Side-chain swaps in a nanobody against a bacterial putative C-factor

The target is a bacterial putative C-factor: MQSLEEENVFTQFLINALGPLKIVKAFLPSLNTNAKLVFLTSKMGSVGDNNSGAYYGYRASKAALNAIAVSLARDLSPKGISVGIFHPGMVATQMTGGQGIPTIESARGLIERIESLNLNNSGKFFHQNGEELPW

The starting nanobody, numbered sequentially along its chain: QVQLQESGGGLVQAGGSLRLSCAASGSISRFFLMDWDRQAPGKQRELVATITTRGLPLYADSVKGRFTISRDNAKNTVYLQMNSLKPEDTAVYYCNAASFSKSGRRSDYWGQGTQVTVSS

The predicted pose of the binder on its target:
């Protein structure tokens, strides 16, 4: 609730939501037919899954990324471009004492999501493990 | 219906090397991932290494720099070169292959495993 939180929230939107959109805008003319666009988002950006609150900027910025990615999925479908919106899971680090999944497990799950991505499942919100997540 | 058979396990002293092979009864090019997992007594099975259809490898942190996964599509075989072995690497090593069924569901194929024992 302090003023410092507001500046941090603005920065999170720039990095997590606007940044990815700007990258897509820059590369859009160069995308091949049937390209796959993949956005790494977070379960914390799910409004439907938010039982614990807090993390206003982070949650909001990831929800904004989800919305941007869904619009891109619809707009780019006529070009054969599919859009993946994937949560990598809670990834363990050596510094955290191992809470979460190993990095290799997350990477393997994301590879599986990318391999399965097509126009029929474009624009859906998936966990790396294959579970569809609520918005 | 593809069958996987691991080989190359055995007893080796710490610091030594072993090369595991996972031979498939059919083409491995249909699998989007092939993995080596291991399970030590009383522990959960853990993913050690994985390799994509394009040959890009991924490794668990505990084996990076010591283990190398590779694939030979002509022989329908995946390898795990294990160097600088430690007693902590003692486990049964399993080969796994993953594909999608006609319905789009993930299908997993597992070998029966090969024992690796590293003595000090």
């Amino acid at each position: 609730m302090q003023s410092l939180e507001e500046e941090n929230v603005f920065t999170q939107f720039l990095i997590n939501a606007l940044g990815p959109l700007k990258i897509v805008k820059a590369f859009l003319p160069s995308l091949n037919t049937n390209a796959k666009l993949v956005f790494l988002t977070s379960k914390m950006g799910s409004v439907g899954d938010n039982n614990s609150g807090a993390y206003y900027g982070y949650r909001a910025s990831k929800a904004a990324l989800n919305a941007i990615a869904v619009s891109l999925a619809r707009d780019l479908s006529p070009k054969g471009i599919s859009v993946g919106i994937f949560h990598p899971g809670m990834v363990a680090t050596q510094m955290t004492g191992g809470q979460g999944i190993p990095t290799i497990e997350s990477a393997r799950g994301l590879i599986e999501r990318i391999e399965s991505l097509n126009l029929n499942n474009s624009g859906k919100f998936f966990h790396q493990n294959g579970e569809e997540l609520p918005w | 219906q593809v069958q996987l058979q691991e080989s190359g396990g055995g007893l080796v002293q710490a610091g030594g090397s072993l090369r595991l092979s996972c031979a498939a009864s059919g083409s491995i090019s249909r699998f989007f991932l092939m993995d080596w997992d291991r399970q030590a007594p009383g522990k959960q099975r853990e993913l050690v290494a994985t390799i994509t259809t394009r040959g890009l490898p991924l490794y668990a942190d505990s084996v990076k720099g010591r283990f190398t996964i590779s694939r030979d599509n002509a022989k329908n075989t995946v390898y795990l070169q294990m160097n600088s072995l430690k007693p902590e690497d003692t486990a049964v090593y399993y080969c796994n292959a993953a594909s999608f069924s006609k319905s789009g569901r993930r299908s997993d194929y597992w070998g029966q495993g090969t024992q690796v024992t590293v003595s000090s």

Every structure here, and every judgement that binding rises, falls or holds steady, is computed rather than measured.

Does A98V+D108E, at two CDR3 positions with no steady target contact, make a better or a worse binder? A better one, by prediction, and it becomes the current lead. V98 grazes target R108 and E112, while binder E108 makes no lasting contact. Valine may fill a small gap, though neither swap is tested alone.

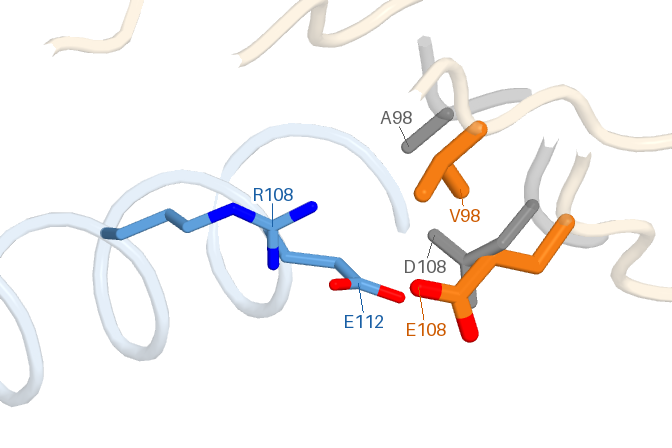
A98V+D108E near target R108 and E112, with old side chains gray, new ones orange and target residues blue. Each close-up shows one of several predicted models, with close polar atoms joined by dashes; the text follows the consensus of the predictions, so the two can differ.

Binder L58 in CDR2 rests on target I104, A107 and I111, and R106 in CDR3 forms a salt bridge with target E112. After L58E+R106G, how well does the nanobody bind? It is predicted to bind far less well, and no reliable pose emerges. Putting a charge on a hydrophobic patch and deleting a salt bridge could both hurt.

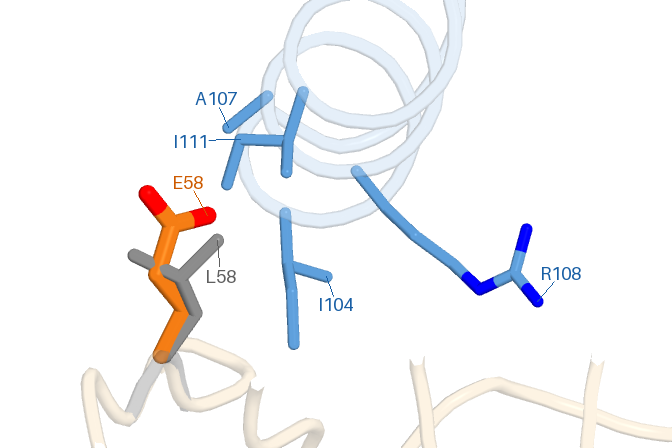
L58E overlaid on the earlier pose, beside target I104, A107, R108 and I111.

In CDR1, L33 lies against target R108 and E112, and D35 salt-bridges R108. In CDR3, N96 hydrogen-bonds to target R108, and F100 covers target E112 and S116. Does L33V+D35Y+N96D+F100T improve binding? No, predicted binding is far worse. The complex cannot be modelled with confidence, perhaps because so many partners of R108 change together.

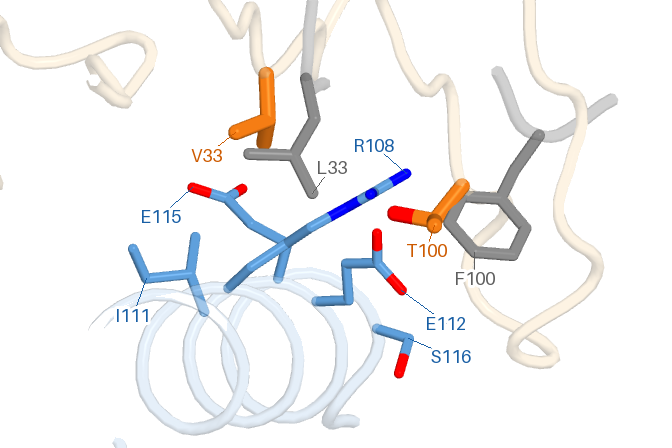
L33V+F100T with target R108, I111, E112, E115 and S116.

Is L33Q+F100V, replacing that same leucine and phenylalanine, stronger, weaker or unchanged? Weaker, as computed. Q33 hydrogen-bonds to target E112, but V100 no longer reaches target S116, and binder N96 loses its hydrogen bond to target R108. The new polar contact probably fails to make up for these losses.

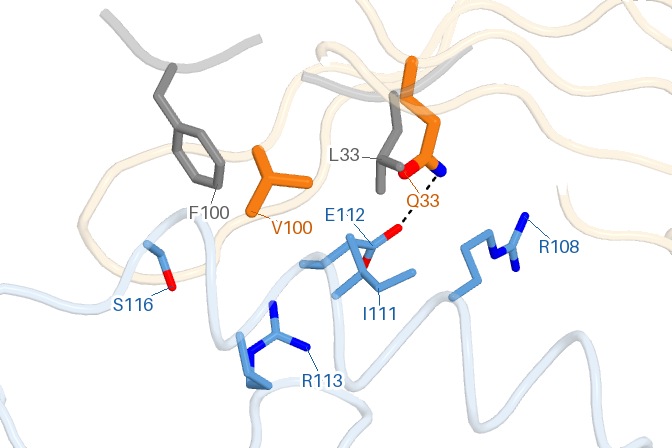
L33Q+F100V with target R108, I111, E112, R113 and S116.

Binder R54 in CDR2 salt-bridges target E115, while F100 meets target E112 and S116. What verdict would you give R54K+F100T? Neutral; predicted binding is flat, and the current lead stays. K54 has no steady partner and T100 only brushes S116, while binder F32 gains contact with E112. Neither old side chain seems indispensable.

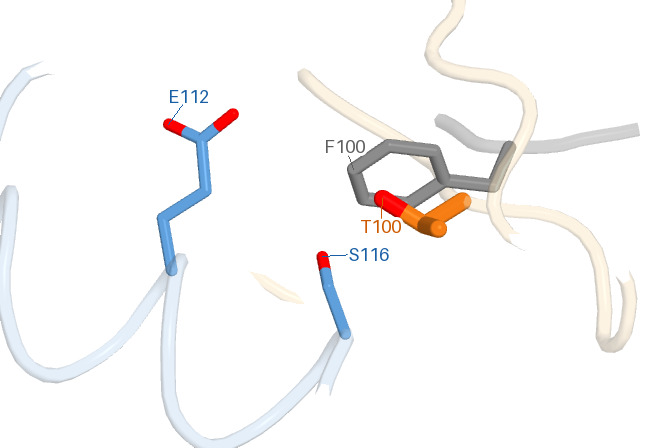
F100T with target E112 and S116.

Binder F32 in CDR1 leans on target E115, and T53 in CDR2 has no steady contact. Does F32L+T53R give a better or a worse binder? A better one is predicted, and it becomes the current lead. L32 reaches both target E112 and E115, and R53 just meets E115. Leucine may fit more closely, and arginine's positive charge may suit this acidic stretch.

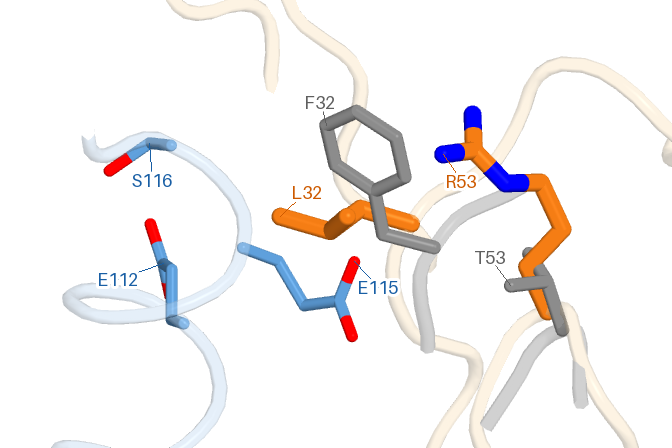
F32L+T53R with target E112, E115 and S116.

How well does the nanobody bind after L33F+R53T, which replaces the leucine on target R108 and E112 and the new arginine beside target E115? Less well, the prediction says. F33 adds contact with target I111, but binder T52 loses its own, and T53 has no steady partner. The ring may displace its neighbour, or the lost charge may matter.

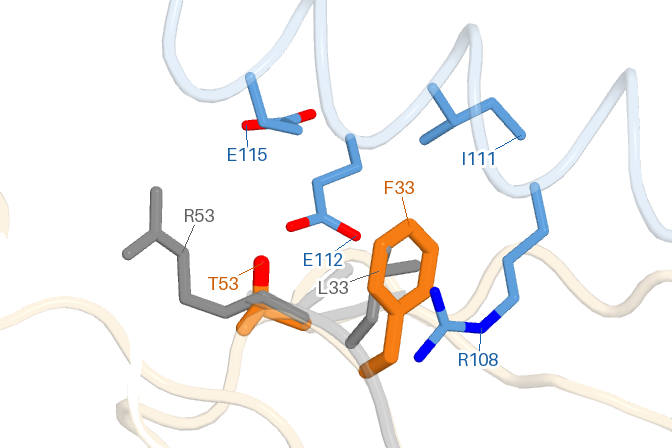
L33F+R53T with target R108, I111, E112 and E115.

Binder L32 sits on target E112 and E115, and T50 in CDR2 on target R108. Binder V98 grazes R108 and E112, and F100 covers E112 and S116. Is L32Y+T50Q+V98Y+F100L stronger, weaker or unchanged? Much weaker by prediction, with no dependable pose. Added bulk at 32, 50 and 98 could crowd the interface.

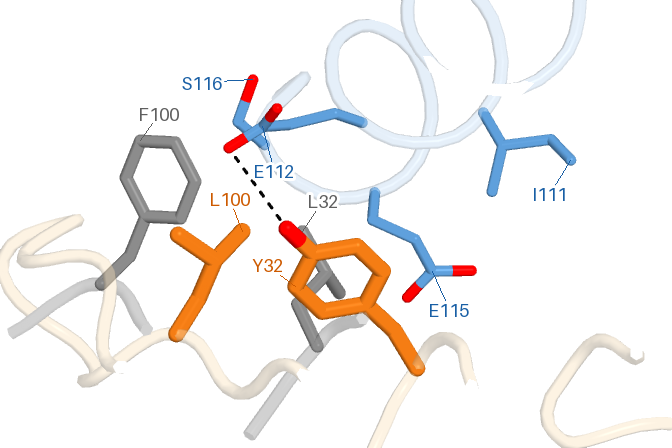
L32Y+F100L with target I111, E112, E115 and S116.

Binder L58 spans target I104, A107 and I111, and its neighbour Y59 skims I104. Does L58G+Y59F improve binding? No, it is computed to be roughly neutral and is not kept. Both new residues touch I104 only lightly, while binder T50 picks up I104 and binder L32 picks up I111. These contacts may compensate for the missing leucine.

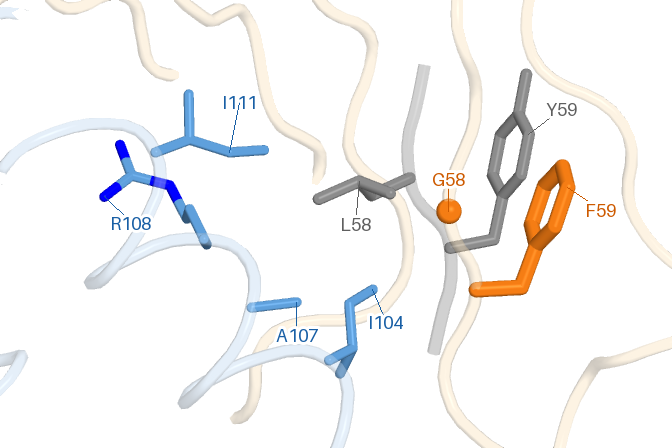
L58G+Y59F with target I104, A107, R108 and I111.

Binder L33 contacts target R108 and E112, T52 rests on target I111, R106 salt-bridges target E112, and binder E108 has no steady partner. What is your verdict on L33F+T52V+R106K+E108S? Unfavourable; predicted binding goes down. V52 and K106 preserve those contacts, and S108 stays free. F33 reaches I111, while binder L58 loses target A107 and I111, again suggesting that the ring unsettles nearby packing.

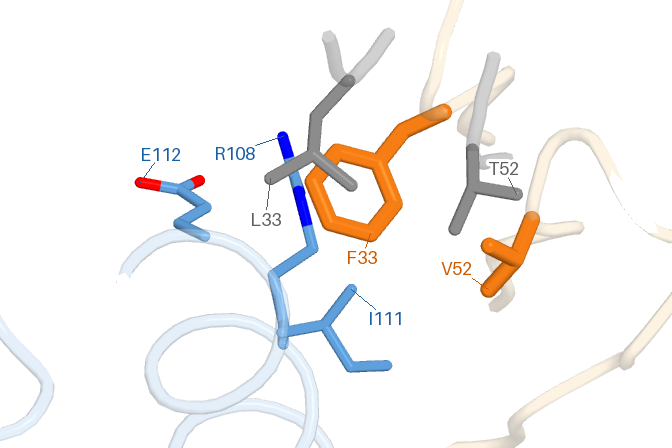
L33F+T52V with target R108, I111 and E112.

Binder N96 now only brushes target R108, which L33 also contacts. Does L33F+N96W make a better or a worse binder? A far worse one, as modelled. Both rings press on R108 and F33 adds target I111, while binder T50 loses R108. Crowding around the arginine is a plausible cause.

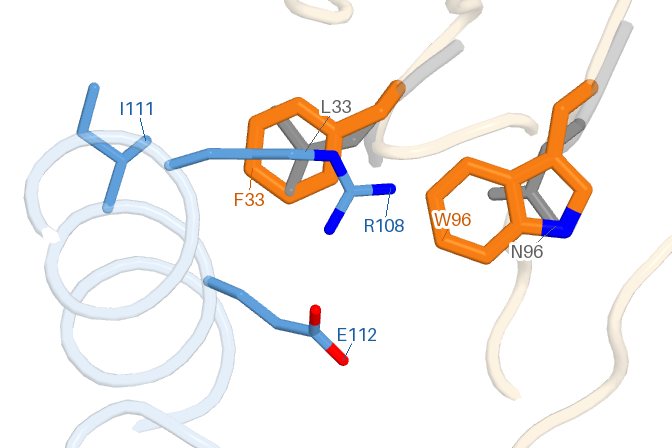
L33F+N96W with target R108, I111 and E112.

Binder D35 salt-bridges target R108, and F100 lies over target E112 and S116. How does binding fare after D35Q+F100W? It is expected to be about the same, so the current lead stays. Q35 hydrogen-bonds to R108, while W100 hydrogen-bonds to E112 and extends to target E115. A neutral partner may satisfy R108, or tryptophan may offset the lost salt bridge.

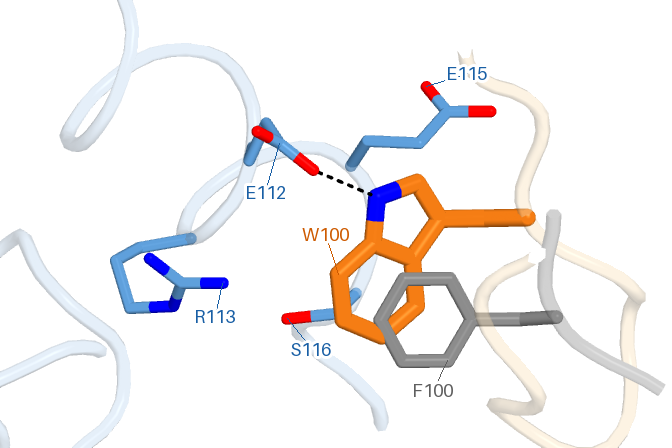
F100W with target E112, R113, E115 and S116.

Binder L32 meets target E112 and E115, L58 covers the hydrophobic patch, and D35 and R106 salt-bridge target R108 and E112 respectively. Does L32F+D35Y+L58E+R106P improve binding? No, computed binding is much worse, and the mutant finds no convincing pose. Losing those charge pairs is a likely cause, as is placing glutamate on the patch.

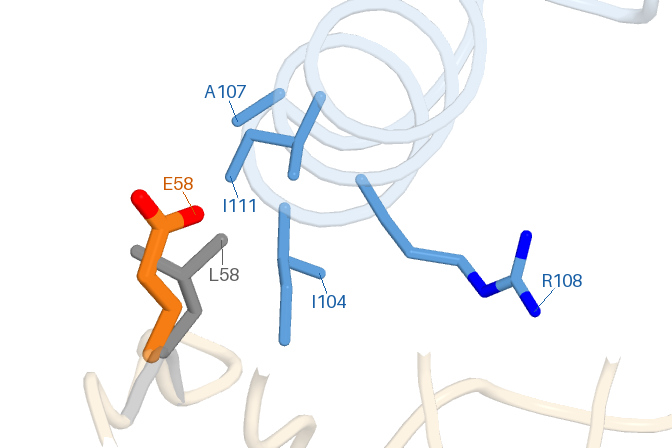
L58E superimposed on the earlier pose, with target I104, A107, R108 and I111.

Binder T50 touches target R108, and L58 touches target I104, A107 and I111. Would you class T50Q+L58Q as stronger, weaker or unchanged? Far weaker, by prediction. Q50 reaches I104 and R108, but Q58 keeps only I104, and binder T52 loses I111. Since glycine at 58 is tolerated, the trouble may be long polar side chains beside a nonpolar surface.

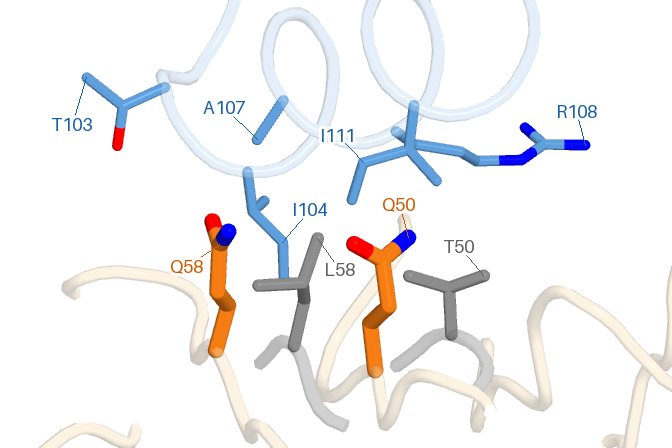
T50Q+L58Q with target T103, I104, A107, R108 and I111.

What verdict suits L33Y+L58R, which replaces the leucine on target R108 and E112 and the one on the hydrophobic patch? Unfavourable; modelled binding falls. Y33 hydrogen-bonds to E112, but R58 holds only target I104, and binder D35 and T50 lose packing against R108. The hydrogen bond apparently cannot outweigh a poorer fit.

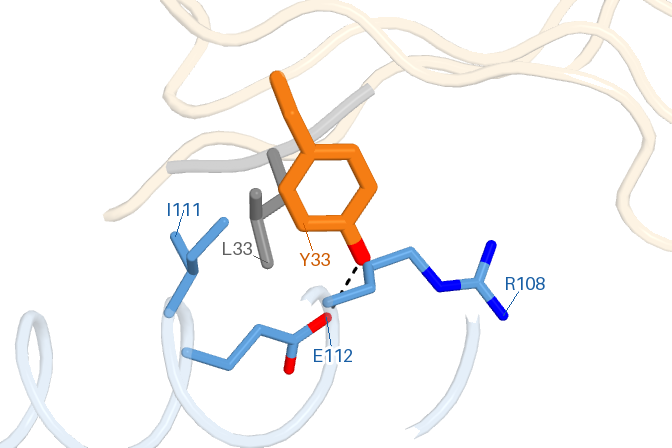
L33Y with target R108, I111 and E112.

In the current lead, S29 in CDR1 and R54 and P57 in CDR2 lack steady contacts. Binder R106 salt-bridges target E112 but lies near the positive target residues R108 and R113. Is S29T+R54N+P57L+R106K a better or a worse binder? Better, as predicted, and it becomes the current lead. T29, N54 and L57 remain unengaged. K106 keeps the salt bridge, nestles against E112 and is no longer close to R113, which may ease repulsion. Yet R106K also appears in an earlier losing mutant, so the contacts do not fully explain the gain.

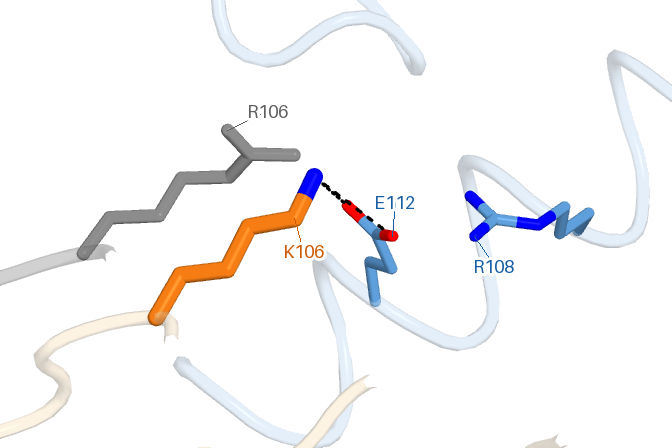
R106K with target R108 and E112.

In CDR3, S101 has no steady contact and E108 lightly touches target R108. After S101D+E108S, how well does the nanobody bind? About as well as before, by prediction, and the swaps are not kept. Neither new residue engages the target, suggesting that both positions are peripheral.

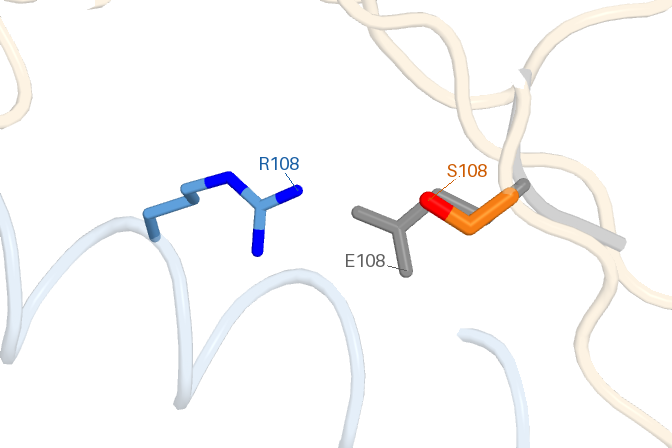
Binder E108S with target R108.

The best design carries S29T+F32L+T53R+R54N+P57L+A98V+R106K+D108E and is predicted to bind far better than the start, with a confidently modelled interface: QVQLQESGGGLVQAGGSLRLSCAASGSITRFLLMDWDRQAPGKQRELVATITRNGLLLYADSVKGRFTISRDNAKNTVYLQMNSLKPEDTAVYYCNAVSFSKSGRKSEYWGQGTQVTVSS

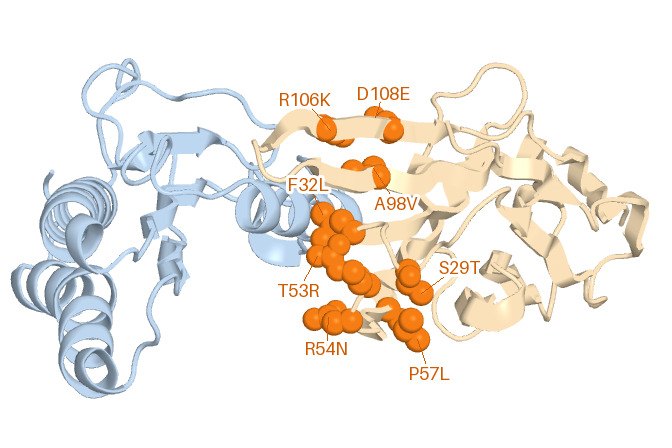
The final complex, with the target pale blue, the binder pale orange and side chains that differ from the start as orange spheres.

The predictions favor a binder that matches the changing chemistry of the target's helical surface from I104 to S116. Hydrophobic target I104, A107 and I111 are covered by binder L58, L32, T52 and framework L47. Target R108 is met by binder L33, L47 and a salt bridge from D35, where glutamine is tolerated alongside F100W. Acidic target E112 and E115 pair with positive binder K106 and R53 respectively, with packing from L32 and F100, although position 100 appears to accept both threonine and tryptophan.

They also favor keeping leucine at binder position 33, since every mutant that replaces it fares worse. They disfavor long polar or charged side chains at 58, glutamine at 50, bulky rings at 35, 96 and 98, and loss of the positive charge at 106. Each of these swaps comes with others, so the preferences are inferences from combined changes.